Mutations in a minibinder against a betaproteobacterial lipoprotein

The target was a lipoprotein from Betaproteobacteria, possibly a single domain of it. Its site combined a largely acidic helix-and-loop stretch with a patch of nonpolar side chains. The binder had 68 residues and two main helices. All structures and outcomes here came from computational prediction and may not reflect real binding.

Target sequence: MRFFCLYILLCISCQSLAEDALPKDVSSYLELRESCDHWRGEYGYDEERQADINWSICQSCSGTDAKLKKLKHKYKNQEKILTKLNELESEIEPKDKSAARQFCKKTRKPEWYK

Starting binder: QAFSSASAVARDYAEAGLQRIKRLLQRMERNPSSSDGRKRRRLRRYLLRRYRALSRGLEEQEEEEEQQ

The predicted pose of the binder on its target:
Amino acid sequence: MRFFCLYILLCISCQSLAEDALPKDVSSYLELRESCDHWRGEYGYDEERQADINWSICQSCSGTDAKLKKLKHKYKNQEKILTKLNELESEIEPKDKSAARQFCKKTRKPEWYK
Amino acid sequence: QAFSSASAVARDYAEAGLQRIKRLLQRMERNPSSSDGRKRRRLRRYLLRRYRALSRGLEEQEEEEEQQ
């Protein structure tokens, strides 16, 4: 009986991991999108701050519109997931995709980063 | 010039961020919460502060570009 109780506790732990229930590609996207939403709302009060914002935007926002569209299509039959994705604004990147890509290709990691 | 193009892209992302903050504030005004007024008021104040800071930053960037 005591050994079964130990196995049950391990199964409960596995069940807790399953309660996160979001596919890894969706949960990873939502974390990245939260970062994108944060950095595009930040004010560049000096050149160092603007460099932080620019690099962080490129790490978190670049390609976000296409990624969201692909995820909505992939999960179109999973209502709970689709509802969560539909809470996000669907088009937040610059309309000039080529200029945005070039901006991020030229954006470098700030020198003060580890 | 790459400098001008980079500034335009950064401004576009900031403007999208400004519009997001504006929409959040408008949504809060349409849906006044009866159950959490202090939390709602704190969030609204925070969003207004960010809106003003970002608007000032965008205006400052435009002034610098006009002087060039």

Each step mutated the best binder so far, called the reference, and was compared with it.

Step 1. L54K replaced a leucine in the binder's second helix that lay against target G41. The binder bearing it was predicted to underperform the reference by a wide margin, and no reliable pose emerged. Glycine leaves the backbone exposed for close packing, and a charged lysine probably covered it less well than leucine.

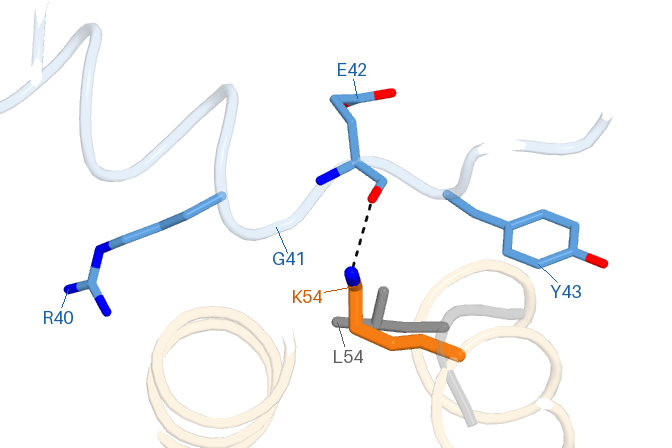
L54K near target R40, G41, E42 and Y43, with the old side chain gray, the new one orange and target residues blue. Only one of the repeated predictions is pictured each time, with dashes for its possible hydrogen bonds; a bond that most other predictions lack is treated as absent in the text.

Step 2. A10R, D12P and R23W changed the first helix, where A10 touched target F103, D12 touched target P94 and R23 formed a salt bridge with target E89. Together they greatly weakened predicted affinity, leaving the pose uncertain. Crowding by arginine, helix disruption by proline and the lost salt bridge were all plausible causes.

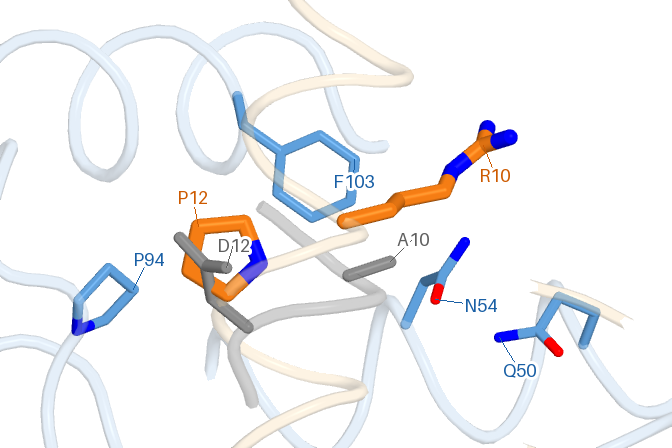
A10R and D12P with target Q50, N54, P94 and F103.

Step 3. A6E, R50A and A53M came together. Binder A6, in the N-terminal loop, touched target F103. In the second helix, R50 hydrogen-bonded to the target's G41 backbone and paired with its E42, while A53 met its Y43. Modelled binding moved downward, with no dependable pose. Alanine could not keep the polar contacts of R50, though the other mutations may have contributed.

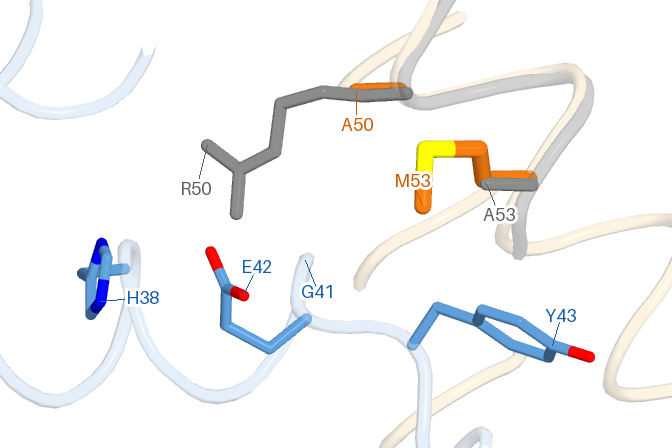
R50A and A53M with target H38, G41, E42 and Y43.

Step 4. R27E reversed a charge in the first helix, at a position without lasting target contact. The result was a better predicted binder, which became the reference. E27 made no steady contact either, so the contacts did not explain the gain.

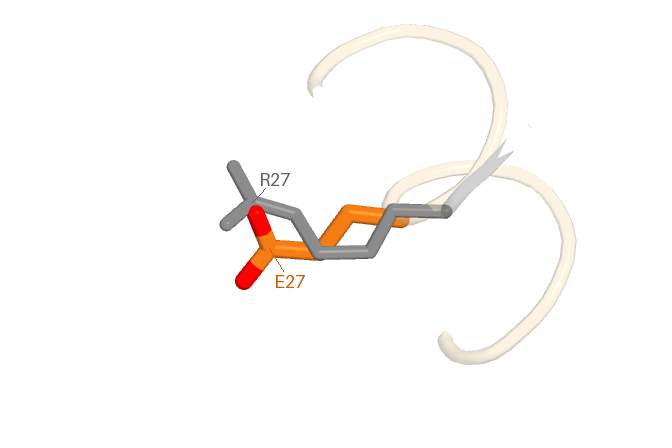
R27E, with no target residue near enough to draw.

Step 5. F3L, A6V and R50Y were combined. Binder F3 had no stable contact, A6 grazed target F103, and R50 bonded to the target's H38 and G41 backbone and its E42 side chain. The variant was expected to bind far less tightly and could not be placed reliably. Tyrosine's inability to form the salt bridge was one possible reason.

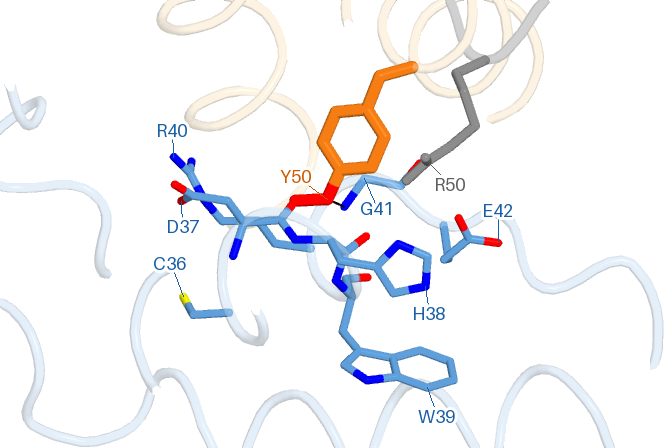
R50Y beside the target stretch from C36 to E42.

Step 6. D12H replaced the binder aspartate resting on target P94. The modelled complex seemed about as tightly bound, and the reference stayed. H12 hydrogen-bonded to the backbone of target I92 and E93 and packed against both and P94, which binder V9 now also reached. These extra contacts brought no clear benefit.

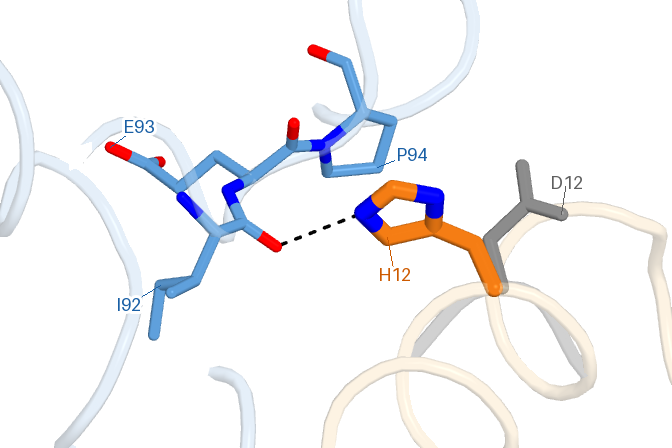
D12H with target I92, E93 and P94.

Step 7. R20H changed a first-helix arginine that lay against target D37, R40 and E89, forming a salt bridge with D37 but sitting near the like charge of R40. This binder was predicted to outperform the reference and replaced it. H20 still packed on D37 and R40 and hydrogen-bonded to E89. Binder A16 gained contact with target I92, and binder R23 bonded to the target's E87 backbone, while binder E60 lost its bond to target Y43. A mostly neutral histidine probably relieved enough repulsion to outweigh the lost salt bridge.

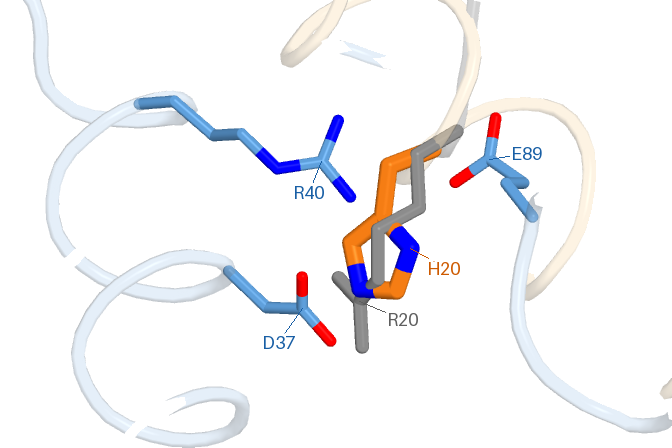
R20H with target D37, R40 and E89.

Step 8. V9W enlarged a first-helix valine nestled against target A99, A100 and F103. Predicted affinity fell sharply, and no trustworthy pose remained. The indole ring was probably too large for this closely packed patch.

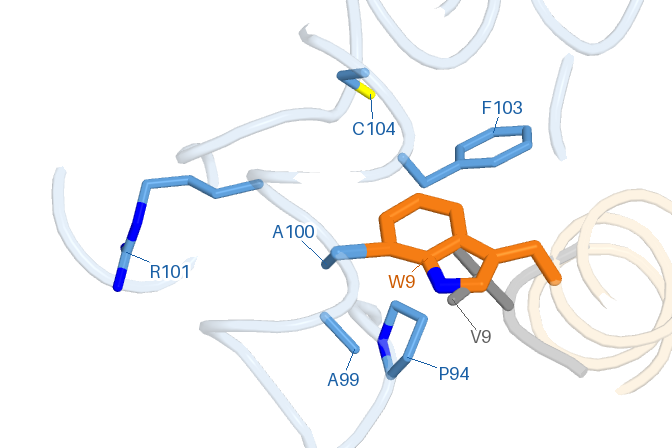
V9W with target P94, A99, A100 and F103.

Step 9. N31H altered a binder loop residue with no regular target contact. Modelled binding moved neither up nor down appreciably, so the reference was kept. H31 likewise found no steady partner, which fit the neutral result, although binder Y13 gained contact with target I92.

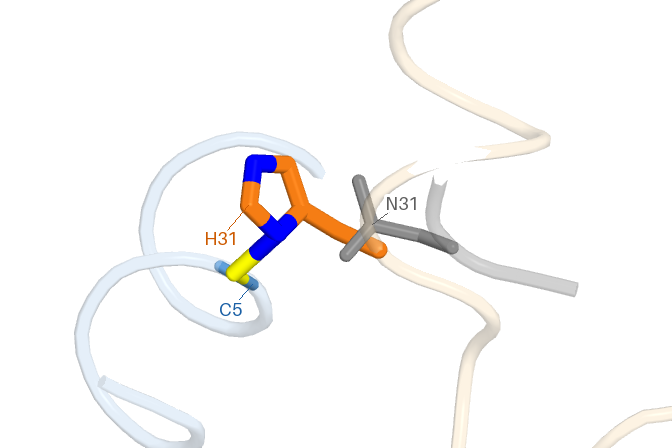
N31H with target C5.

Step 10. A6V, G17D and L54Y were combined. Binder A6 touched target F103, G17 in the first helix brushed target R40 and G41, and L54 covered target G41 and Y43. The prediction was a much worse binder with an unresolved pose. Added bulk at either 17 or 54 may have crowded the target backbone around G41.

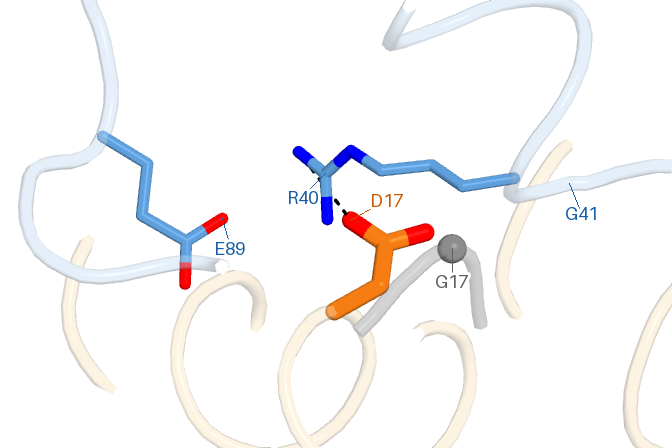
G17D with target R40, G41 and E89.

Step 11. A10V, A14P and R50H affected both helices. Binder A10 met target F103, A14 lightly touched target R40, and R50 engaged target H38, G41 and E42. The model suggested much looser binding and gave no firm pose. Proline could have distorted the first helix, and histidine probably lacked the reach and charge for E42, but neither was tested alone.

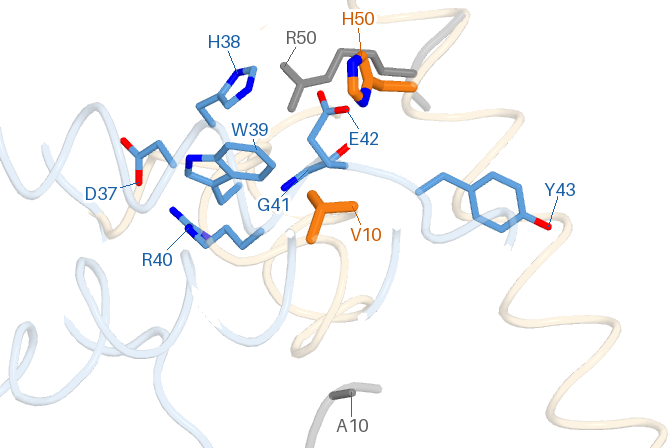
R50H and A10V, laid onto the earlier design's pose, with target D37 through Y43.

Step 12. S4V, A6L and D12H came together. Binder S4, in the N-terminal loop, had no consistent partner, A6 touched target F103, and D12 touched target P94. The modelled complex seemed more tightly bound, and all three were carried forward. V4 packed against target D46, E47 and Q50, L6 turned to target Q50, and H12 again bonded to the target's I92 and E93 backbone. The binder lost the A16 contact with target I92 and the H20 bond to target E89. Since D12H alone had been neutral, the new loop packing was a plausible source of the gain, though a joint effect remained possible.

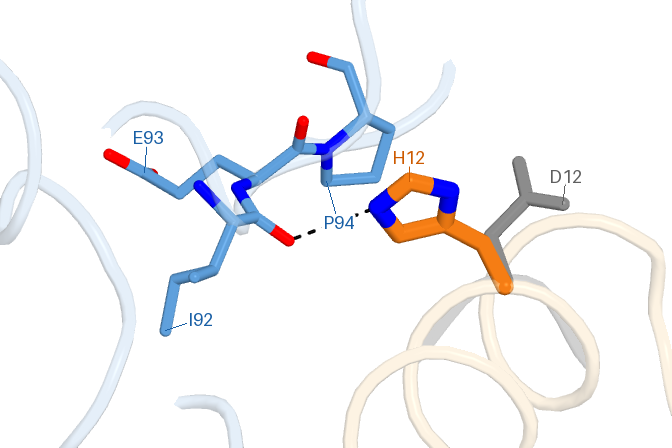
D12H with target I92, E93 and P94.

Step 13. V9I, Y13H and L54A changed three packing residues. Binder V9 met target P94, A99 and F103; Y13, in the first helix, met target I57, C61, E93 and P94; and L54 met target G41. This binder was predicted to fall far short of the reference, without a credible pose. Smaller side chains at 13 and 54 may have left gaps, or isoleucine may have crowded position 9.

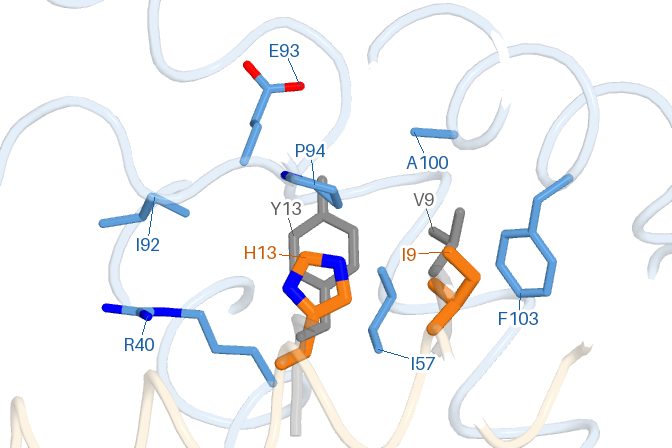
Y13H and V9I with target I57, E93, P94, A100 and F103.

Step 14. Y13L, R50H and L54I replaced the binder tyrosine against target I57, C61, E93 and P94, the arginine engaging target H38, G41 and E42, and the leucine over G41. Expected affinity weakened greatly, and the pose was indeterminate. Positions 13 and 54 stayed hydrophobic, so their shape, the charge at 50, or both may have mattered.

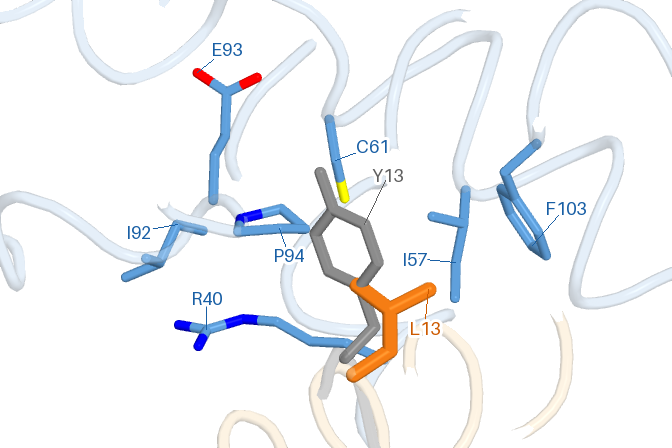
Y13L, laid onto the earlier design's pose, with target I57, C61, E93 and P94.

Step 15. R50K exchanged the binder arginine that bonded to the target's H38 and G41 backbone and paired with its E42. Computed binding held about level, and the reference stayed. K50 lost the backbone bonds but kept the G41 packing and the E42 salt bridge, suggesting that a long cationic side chain mattered more than those bonds.

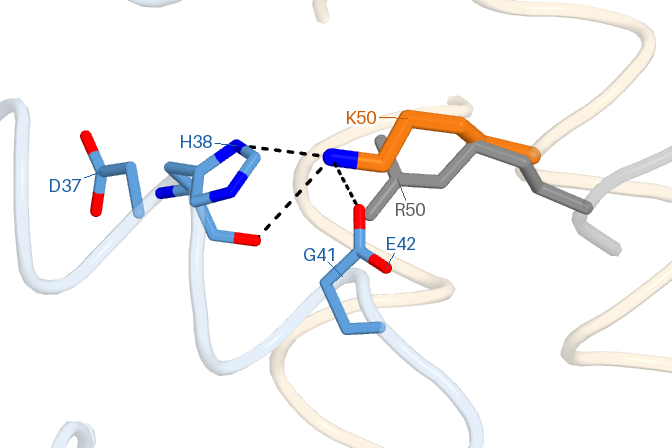
R50K with target D37, H38, G41 and E42.

Step 16. Q1H, L6V and G17R were combined. Binder Q1 had no persistent contact, L6 lay against target Q50, and G17 skimmed target R40 and G41. The outcome was a far worse predicted binder that the model could not position reliably. Variants with either charge at 17 had now lost, hinting at limited room, but both also carried valine at 6.

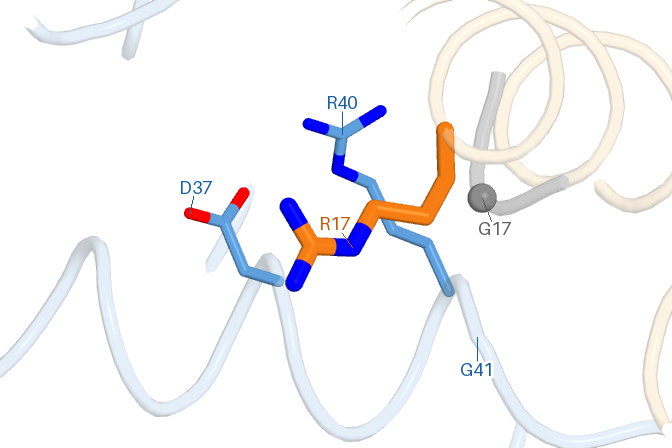
G17R with target D37, R40 and G41.

Step 17. A2F, S7A and I21V changed binder residues in only glancing contact: A2 and S7 in the loop with target Y45 and F103, respectively, and I21 in the first helix with target G41. The variant was expected to bind much less tightly and had no settled pose. Such faint contacts did not explain so large a loss.

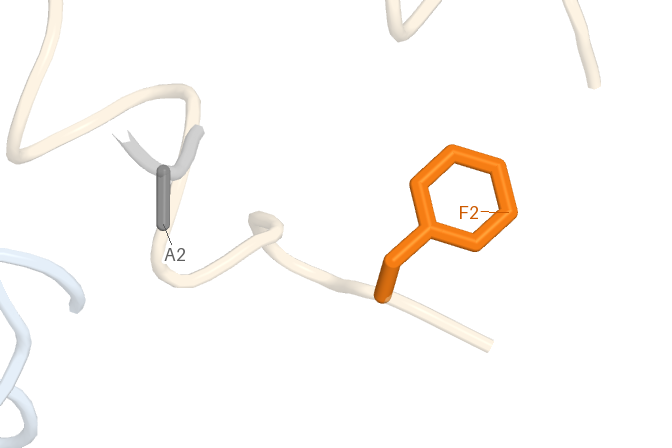
A2F, laid onto the earlier design's pose, with no target residue near enough to draw.

Step 18. S5I, N31H and R50K came together. Binder loop residues S5 and N31 lacked steady contacts, while R50 engaged target H38, G41 and E42. The modelled complex seemed more tightly bound, and all three were kept. I5 and H31 had no steady partners, while K50 retained its G41 packing and E42 salt bridge and bonded to both the backbone and side chain of H38. Target Y43 gained a hydrogen bond from the binder's V4 backbone and packing from L6, but lost binder A53. N31H and R50K had each been neutral in earlier designs, so I5 may have helped by reshaping the loop, though no variant isolated it.

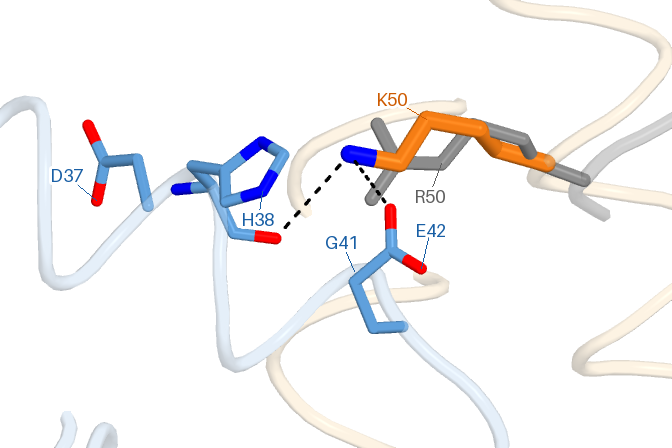
R50K with target D37, H38, G41 and E42.

The design from step 18 was the best overall, carrying S4V, S5I, A6L, D12H, R20H, R27E, N31H and R50K. It was predicted to bind far better than the starting binder, with a confidently modelled interface.

Final binder: QAFVILSAVARHYAEAGLQHIKRLLQEMERHPSSSDGRKRRRLRRYLLRKYRALSRGLEEQEEEEEQQ

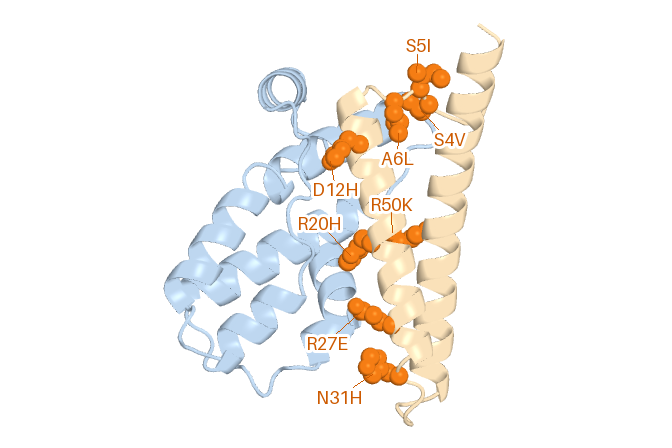
The final complex, with the target pale blue, the binder pale orange and side chains that differ from the start as orange spheres.

The predictions favored a binder with compact nonpolar residues, V9 and A10, against the target's A99, A100 and F103 patch, and Y13 spanning target I57, C61, E93 and P94. Around target G41 they favored leucine at binder position 54 and arginine or lysine at 50, paired with target E42. Histidine was preferred to arginine at binder position 20, beside target R40, while histidine at 12 bonded to the target backbone without a clear gain by itself. The better designs also had binder V4 and L6 packing on the target surface from Y43 to Q50, and glutamate at 27 for reasons the contacts left open. The clearest things to avoid were tryptophan at binder position 9 and lysine at 54. Helical prolines, larger residues at 10 or 17, replacements for Y13 and loss of the charge at 50 also looked unfavorable, but were seen only alongside other mutations.